A lone histidine sits among the helices, strands and short loop that make up this site on holo-ACP synthase from Bradyrhizobium. The binder is a 126-residue nanobody that meets the site mainly through its CDR3 loop. All structures and effects here are computed predictions, not measurements, and real binding may differ.

Target sequence: MKRRGIRYLERLFTANEIDAGTNRRDAAGFFARRFAAKEACAKALGTGITGRVGWHDIDISTDGLGAPKIALSGGALRRARRLAPKDSKISAHVSFTTARGICLAIVVVEATAVSIERIS

Starting nanobody: QVQLQESGGGLVQAGGSLRLSCAASGNTSRISITGWYRQAPGKERELVASIYSDGRTYYADSVKGRFTISRDNAKNTVYLQMNSLKPEDTAVYYCAALEVVGPGYRPLYPRDWDYWGQGTQVTVSS

Modelled complex:
Amino acid sequence: MKRRGIRYLERLFTANEIDAGTNRRDAAGFFARRFAAKEACAKALGTGITGRVGWHDIDISTDGLGAPKIALSGGALRRARRLAPKDSKISAHVSFTTARGICLAIVVVEATAVSIERIS
Amino acid sequence: QVQLQESGGGLVQAGGSLRLSCAASGNTSRISITGWYRQAPGKERELVASIYSDGRTYYADSVKGRFTISRDNAKNTVYLQMNSLKPEDTAVYYCAALEVVGPGYRPLYPRDWDYWGQGTQVTVSS
């Protein structure tokens, strides 16, 4: 990875993502997929990447079975909560598809009503 | 709104121990991660240790085996037990907290945290 590329990566990617992508055989593809996922997530939130929804607010990882996972924090999470009904559970999901040299990332951000309880 | 208040700093001789406390108040139920940073004069803040709501912990290599982070959920307080202190541990120690939805995130940069305390000075004399 070129030195100038590392500084660019630090602006766009979390420490988790950089650590996972550094020294990979296809590091460029690894980061391209995560860049696409972050853009997709910001679009789903209705803002794009802005001063309120930043690159570090969205973290893309892989579970022990290789499935991609997405975490929201900071401005991205605050935006998701503003869009969601009160007392809903926020979740987000990511998938990658590659065909004929094209990488597509799809992100779904959802709110579900899961904590229906009487407090009396 | 979450407010964080550090306590327990002070002057200690090398080889001694201190226990820092970070008491959280306000809307604390959504806090997912609490961490301790330190900043020595002329240096950038660095992550020292962190603890997740599920009990997972992280330690910087420079403090592994000497520092222990723990949580008392009843008091909404996170502790940093600092043993075998060295002059190099001299710094202002800051508590930070973050809400995260989703798995696997490990915040590192100071800008990644939602809430910060005011800091407490730790001075280790030789």
């Amino acid at each position: 990875m070129k030195r100038r590329g590392i500084r660019y990566l630090e602006r766009l990617f979390t420490a988790n993502e950089i650590d996972a992508g550094t020294n990979r055989r296809d590091a460029a593809g690894f980061f391209a997929r995560r860049f696409a996922a972050k853009e997709a997530c910001a679009k789903a939130l209705g803002t794009g990447i802005t001063g309120r929804v930043g690159w570090h607010d969205i973290d893309i990882s892989t579970d022990g079975l290789g499935a991609p996972k997405i975490a929201l924090s900071g401005g991205a999470l605050r935006r998701a909560r503003r869009l969601a009904p009160k007392d809903s559970k926020i979740s987000a999901h990511v998938s990658f598809t590659t065909a004929r040299g094209i990488c597509l990332a799809i992100v779904v951000v959802e709110a579900t009503a899961v904590s229906i309880e009487r407090i009396s | 709104q979450v407010q964080l208040q550090e306590s327990g700093g002070g002057l200690v001789q090398a080889g001694g121990s201190l226990r820092l406390s970070c008491a959280a108040s306000g809307n604390t139920s959504r806090i997912s991660i609490t961490g301790w940073y330190r900043q020595a004069p002329g240096k950038e803040r660095e992550l020292v240790a962190s603890i997740y709501s599920d009990g997972r912990t992280y330690y910087a290599d420079s403090v592994k085996g000497r520092f222990t982070i723990s949580r008392d959920n009843a008091k909404n307080t996170v502790y940093l037990q600092m043993n075998s202190l060295k002059p190099e541990d001299t710094a202002v120690y800051y508590c930070a907290a973050l809400e995260v939805v989703g798995p696997g995130y490990r915040p590192l940069y100071p800008r990644d945290w939602d809430y910060w305390g005011q800091g407490t000075q730790v001075t280790v004399s030789s």

Numbering runs sequentially along each chain, not by an antibody scheme. Residues belong to the nanobody unless marked as the target's, and all mutations lie in CDR3 unless stated otherwise.

Q: V101 makes a backbone-to-backbone hydrogen bond with target L72 and rests against target L77 and I90. G104 grazes target N16 and D59, and R106 forms a salt bridge with target D19. Is V101T+G104S+R106L expected to strengthen, weaken or preserve binding?

A: Weaken it greatly, by this estimate. The variant has no reliable placement on the target, so the starting design stays. Threonine brings a hydroxyl to a hydrophobic patch and leucine cannot form the salt bridge, but no mutation can be singled out.

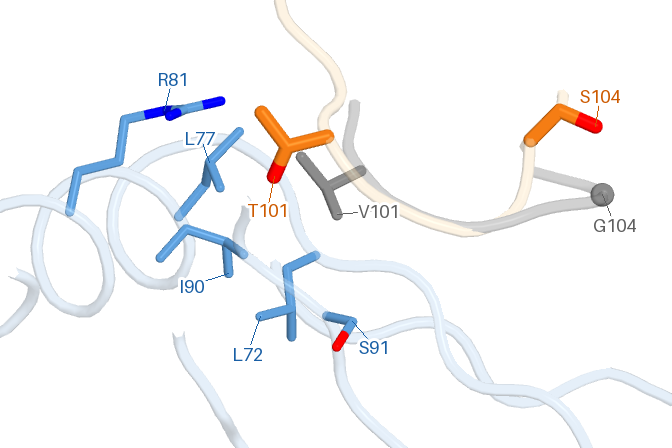
V101T and G104S are overlaid on the earlier pose, with old side chains in gray, new ones in orange, and target L72, L77, R81, I90 and S91 in blue. Throughout, dashed lines are the polar contacts of just the one model drawn; the text follows the consensus of the predictions, so the two can differ.

Q: V101S+G104R+L108R changes the same valine and glycine, along with L108, which lies against target A15. Does predicted binding improve on the starting design?

A: No, it declines sharply, and no convincing complex emerges. Serine is probably too small and polar to cover target L77 and I90, although the added arginines could also contribute.

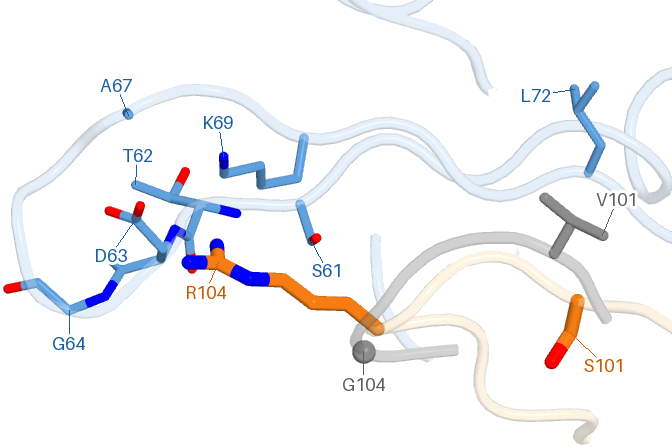
V101S and G104R are overlaid on the earlier pose, near target S61, D63, K69 and L72.

Q: R30, in CDR1, leans on target R81, bringing positive charges close together. What effect does R30P have on predicted affinity?

A: None that is discernible, and the mutation is not kept. Proline makes no lasting contact with the target. Relief from charge repulsion may offset the lost packing, or this position may simply matter little.

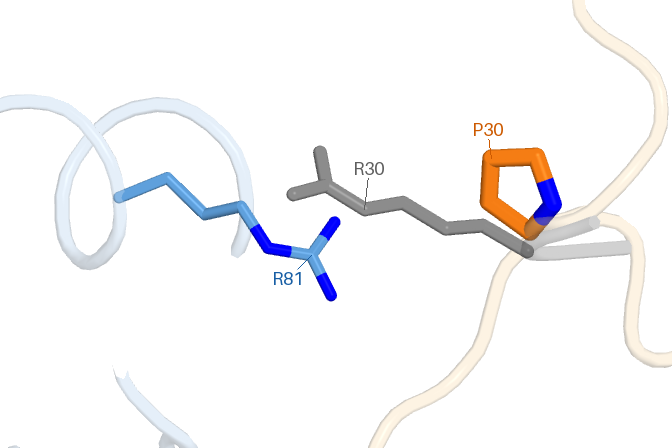
R30P is shown with target R81.

Q: V101Y alone replaces the valine beside target L72, L77 and I90. Is it a help, a hindrance or neither for modelled binding?

A: A large hindrance, leaving the nanobody without a dependable pose. Valine is compact and favors an extended backbone. The much larger tyrosine probably cannot fit against the hydrophobic patch while preserving the backbone hydrogen bond to target L72.

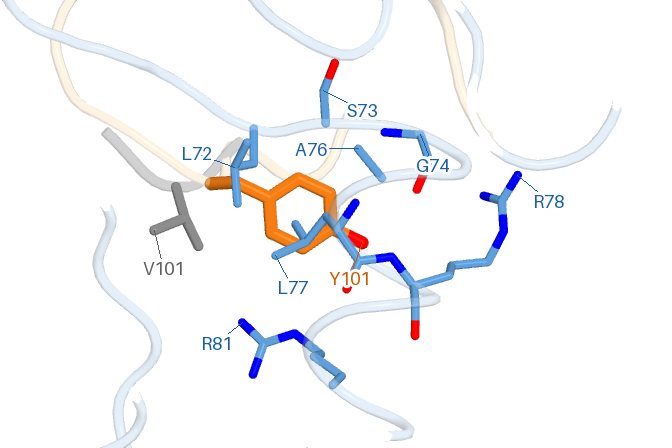
V101Y is overlaid on the earlier pose, near target L72, S73, L77, R78 and R81.

Q: Y105 rests on target T14 and D59, L108 on target A15, and Y109 on target H56. Is Y105H+L108R+Y109R expected to strengthen, weaken or preserve binding?

A: Strengthen it, by this estimate, and the variant becomes the best design so far. H105 and R108 keep their predecessors' partners. R109 both packs against target H56 and hydrogen-bonds to it, while D112 loses its own hydrogen bond to that histidine. Arginine's long stem and hydrogen-bonding tip may suit this spot, but the gain belongs to the three mutations together.

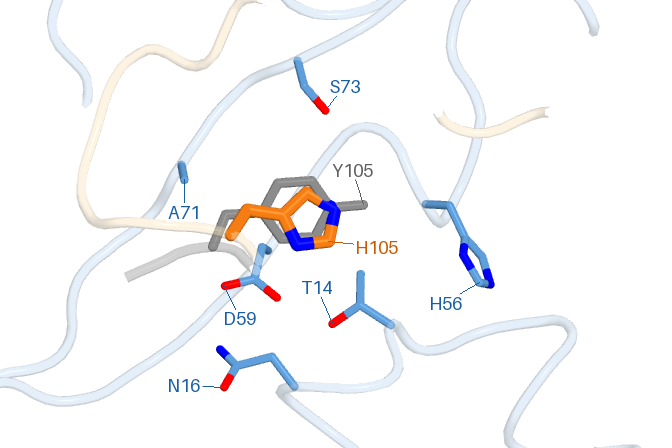
Y105H is shown with nearby target residues, including T14, N16, H56 and D59.

Q: The newly installed R108 lies against target A15. Compared with the best design so far, does R108S improve predicted binding?

A: Yes, it improves, and the serine is carried forward. S108 only brushes target A15 and H56, but D112 regains its hydrogen bond to target H56. A long side chain appears unnecessary here, and a small one may let the neighboring loop settle more comfortably.

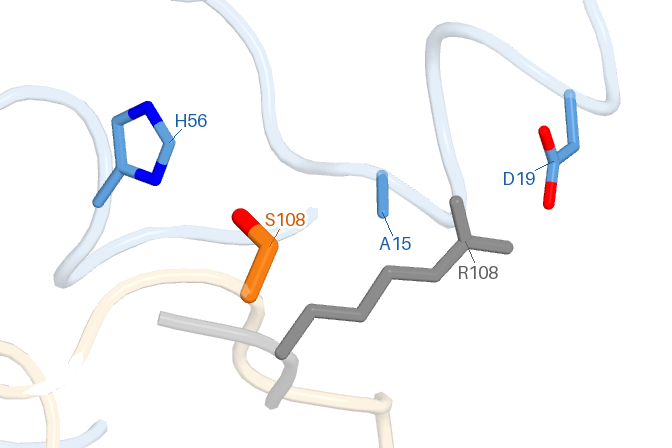
R108S is shown with target A15, D19 and H56.

Q: G104 now has no persistent contact with the target. What is the effect of G104L on computed affinity?

A: Computed affinity increases, and L104 joins the best design so far. The contacts do not explain why: leucine finds no steady partner either, and L98 loses its packing against target S73. One possibility is that replacing glycine restricts the loop's flexibility in a useful way.

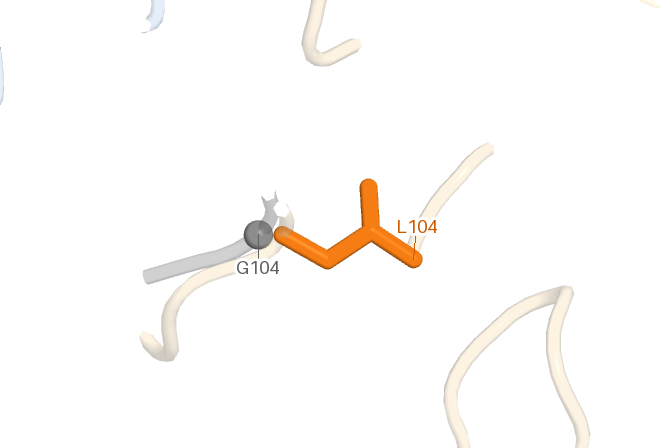
G104L is shown with no target residue close enough to draw.

Q: P103 sits against target K69 and A71, both in a strand. What is the verdict on P103L for predicted binding: help, hindrance or neither?

A: A hindrance, so proline stays. Leucine touches target D63 and K69, and nearby contacts rearrange. L104 takes over from H105 against target D59, H105 hydrogen-bonds to the backbone of target T62, and R109 hydrogen-bonds to target H56. These additions apparently fail to make up for the fit or rigidity of the proline ring.

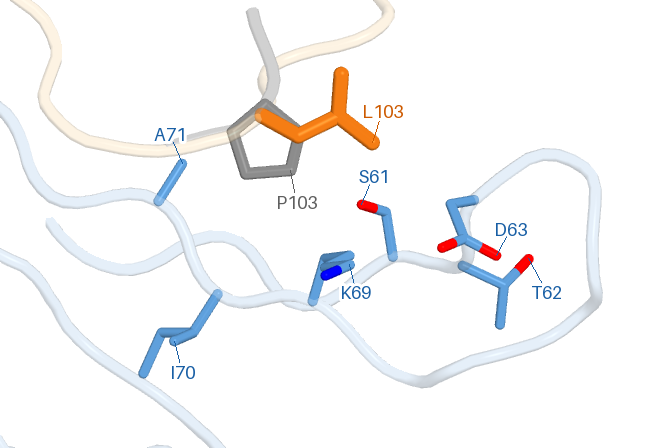
P103L is shown with target residues including S61, D63, K69 and A71.

Q: L98 grazes target S73, while R109 packs against target H56 and D112 now only brushes it. Is L98F+R109Y+D112N expected to strengthen, weaken or preserve binding?

A: Weaken it, by this estimate, and the variant is dropped. None of the new residues holds a steady contact with the target. Letting go of target H56 is a plausible cause, though the phenylalanine's part cannot be separated out.

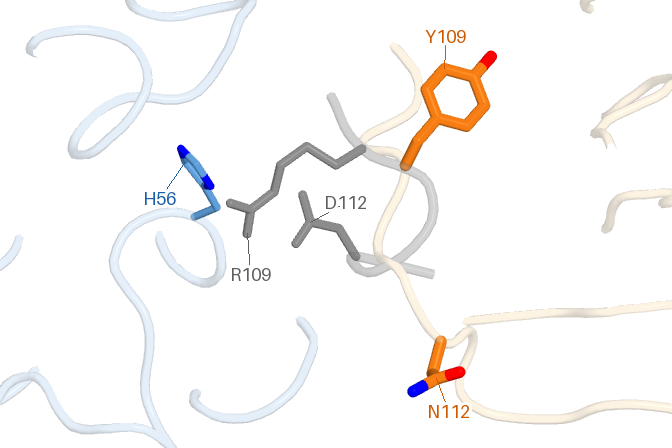
R109Y and D112N are shown with target H56.

Q: H105 now rests on target N16 and D59, with R109 and D112 beside target H56. Does H105M+R109K+D112Y improve modelled binding over the best design so far?

A: No, it declines steeply, with no trustworthy bound arrangement. Methionine lacks histidine's polar ring, lysine has fewer ways to hydrogen-bond than arginine, and tyrosine replaces a small acid with a bulky ring. Any of these could suit this polar surface poorly.

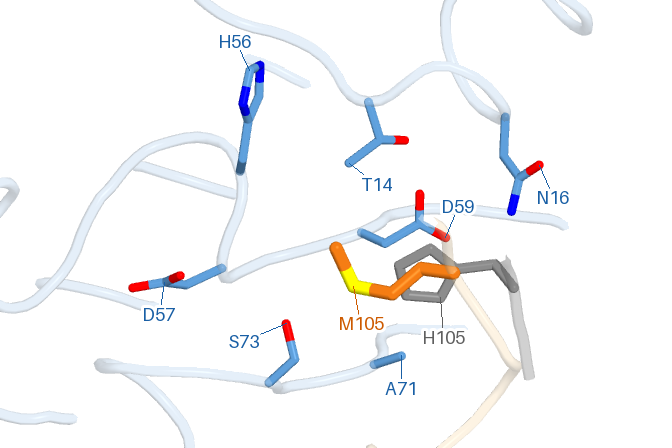
H105M is shown with target residues including T14, N16, H56 and D59.

Q: R30 lies against target R81, E99 forms a salt bridge with that arginine and touches target L77, and P103 meets target K69 and A71. How does R30Q+E99M+P103K affect predicted affinity?

A: Predicted affinity decreases greatly, and the nanobody cannot be placed with confidence. Methionine cannot keep the salt bridge, and lysine would put a positive charge near target K69 while removing the proline ring. Both seem likelier causes than R30Q, since position 30 tolerates proline, but neither is isolated here.

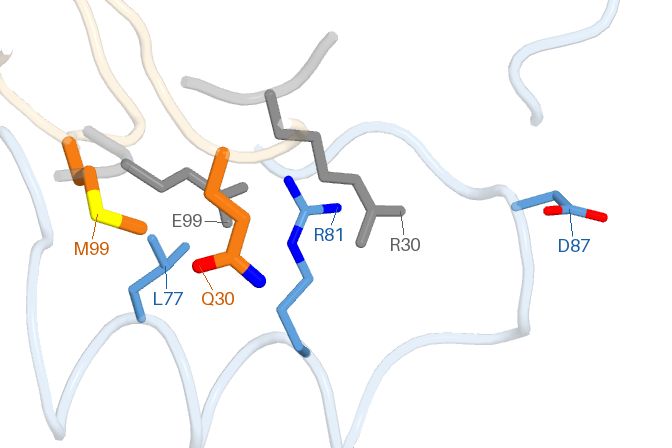
E99M and R30Q are shown with target L77, R81 and D87.

Q: R109K alone changes the arginine lying against target H56 while keeping its charge. Is it a help, a hindrance or neither for computed binding?

A: A hindrance, and arginine is retained. Lysine still packs against target H56, so the contacts show no obvious loss. Positive charge alone seems insufficient, and arginine's flat guanidinium group may match the histidine ring better than lysine's amine does.

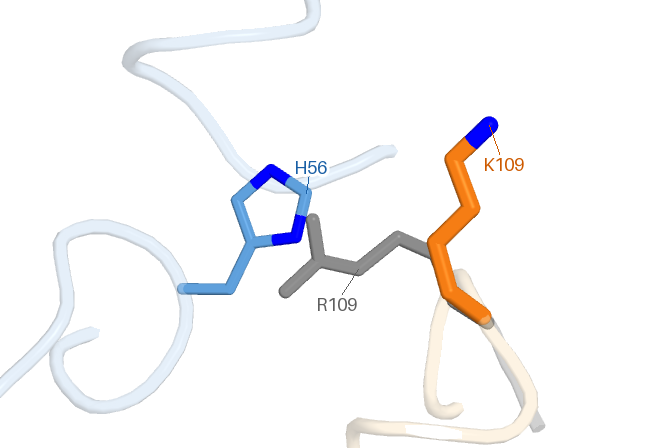
R109K is shown with target H56.

Q: D112 makes only glancing contact with target H56. Is D112N, which swaps the acid for an amide of similar size, expected to strengthen, weaken or preserve binding?

A: Weaken it, by this estimate. N112 skims target H56 and D57, S108 gains a hydrogen bond to target H56, and R109 gains one to the backbone of target E10. Those gains do not account for a decline. The aspartate, which stays, may use its negative charge to organize the loop.

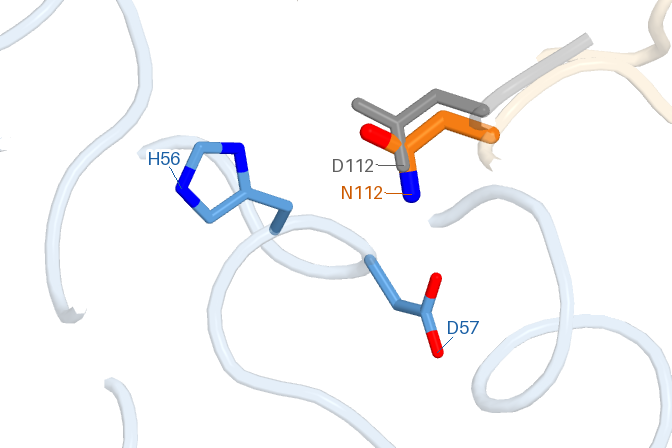
D112N is shown with target H56 and D57.

Q: P103I puts a branched hydrophobic side chain where proline meets target K69 and A71. Does predicted binding improve on the best design so far?

A: No, it declines. Isoleucine only grazes target D59, S61 and A71, and L104 again displaces H105 from target D59. As with leucine, the extra bulk seems to shift the loop without seating it better.

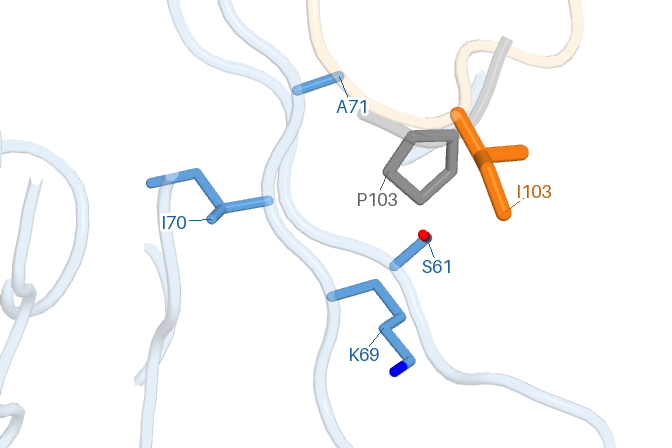
P103I is shown with target S61, K69, I70 and A71.

Q: P103A trims the same proline, against target K69 and A71, to a methyl side chain. What happens to modelled affinity?

A: Modelled affinity decreases, so proline remains. Alanine makes only faint contact with target S61, K69, I70 and A71. Since both smaller and larger replacements fall short, the ring's particular shape and its restraint on the backbone are probably what count.

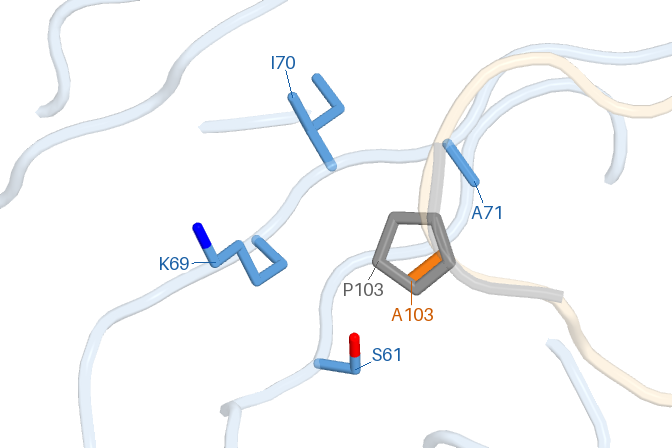
P103A is shown with target S61, K69, I70 and A71.

Q: V100 brushes target A71, L72 and S73, P103 rests on target K69 and A71, and H105 on target N16 and D59. Is V100L+P103V+H105Y a help, a hindrance or neither for predicted binding?

A: A major hindrance, with no credible pose. Losing the proline likely contributes, given the single mutations there. Those are less damaging, however, so the larger side chains at 100 and 105 may add to the cost.

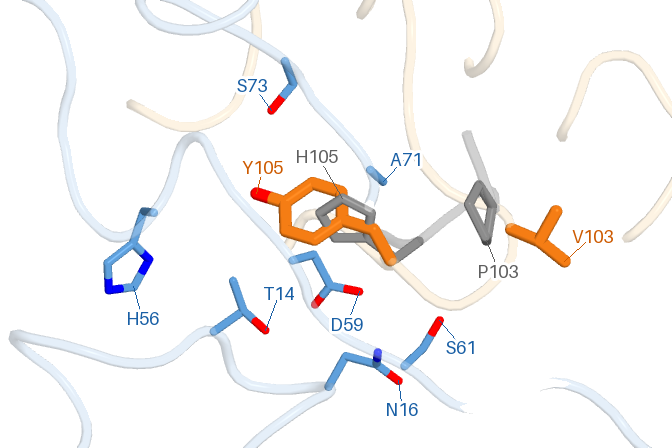
H105Y and P103V are overlaid on the earlier pose, near target T14, N16, D59, S61 and A71.

Q: V100G removes a side chain that only lightly touches target A71, L72 and S73. Is it expected to strengthen, weaken or preserve binding?

A: Weaken it greatly, by this estimate, and no well-defined complex remains. Such light contacts hardly explain the loss. V100 may keep the backbone extended so that neighboring V101 can pair with target L72, whereas glycine would let this stretch flex.

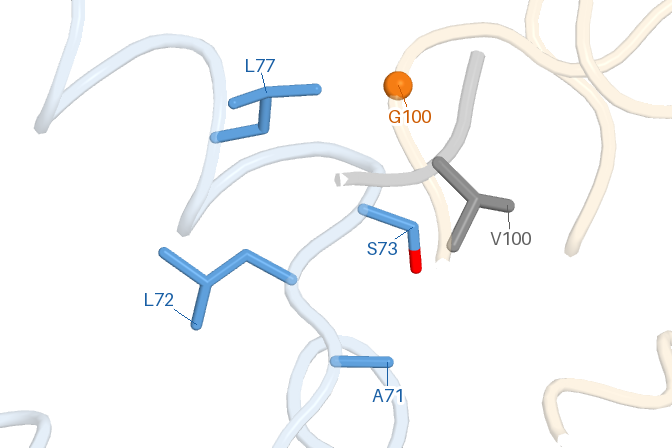
V100G is overlaid on the earlier pose, near target A71, L72, S73 and L77.

Q: G102 skims target I70 and A71, S108 now rests on target A15, and R109 on target H56. Does G102S+S108E+R109A improve computed binding over the best design so far?

A: No, it falls a long way, and the nanobody's position becomes uncertain. Serine may crowd the target strand, glutamate adds size and charge where a small residue serves well, and alanine probably cannot reach target H56. Their separate shares are unknown.

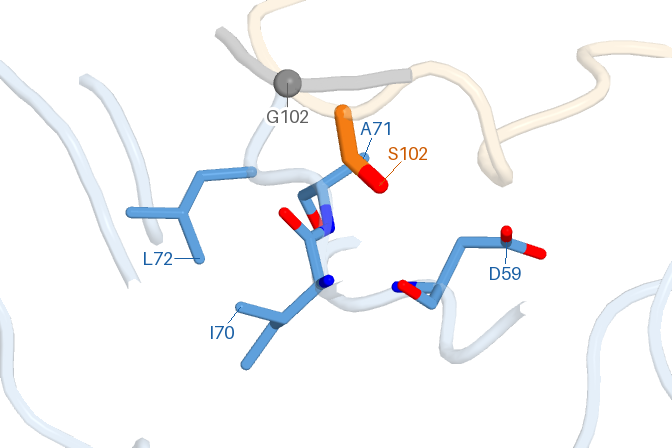
G102S is overlaid on the earlier pose, near target D59, I70, A71 and L72.

The best design overall carries G104L+Y105H+L108S+Y109R. It is predicted to bind far better than the starting nanobody, and its interface is modelled with confidence.

Final sequence: QVQLQESGGGLVQAGGSLRLSCAASGNTSRISITGWYRQAPGKERELVASIYSDGRTYYADSVKGRFTISRDNAKNTVYLQMNSLKPEDTAVYYCAALEVVGPLHRPSRPRDWDYWGQGTQVTVSS

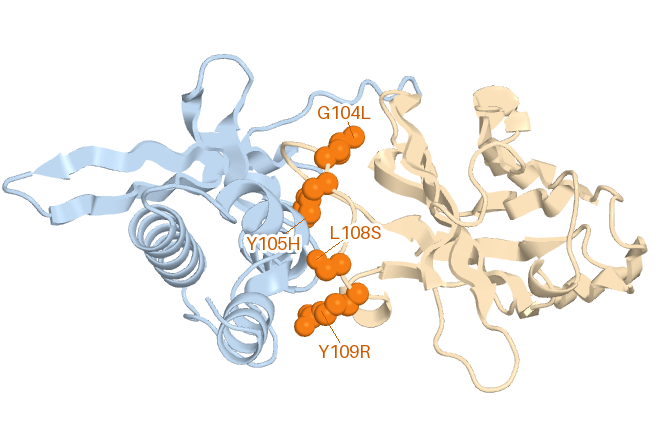
The final complex shows the target in pale blue and the nanobody in pale orange, with side chains that differ from the start as orange spheres.

Q: What does this target want from a binder?

A: The predictions favor a well-shaped CDR3 laid along the target strand from K69 to L72. At its center is a compact hydrophobic residue, V101, which pairs its backbone with target L72 and covers target L77 and I90. Valine at 100 and proline at 103 appear to support that arrangement, and leucine does better than glycine at 104 despite having no steady target contact. The acids E99 and D114 form salt bridges with target R81 and R78, respectively, though neither is tested alone.

On the more polar side, the favored combination is histidine at 105 against target N16 and D59, a small serine at 108 beside target A15, arginine at 109 against target H56, and aspartate at 112 nearby. The predictions argue against a bulky ring at 101, and probably a polar side chain there too. They also disfavor glycine at 100, replacing the proline at 103, and even the conservative swaps R109K and D112N.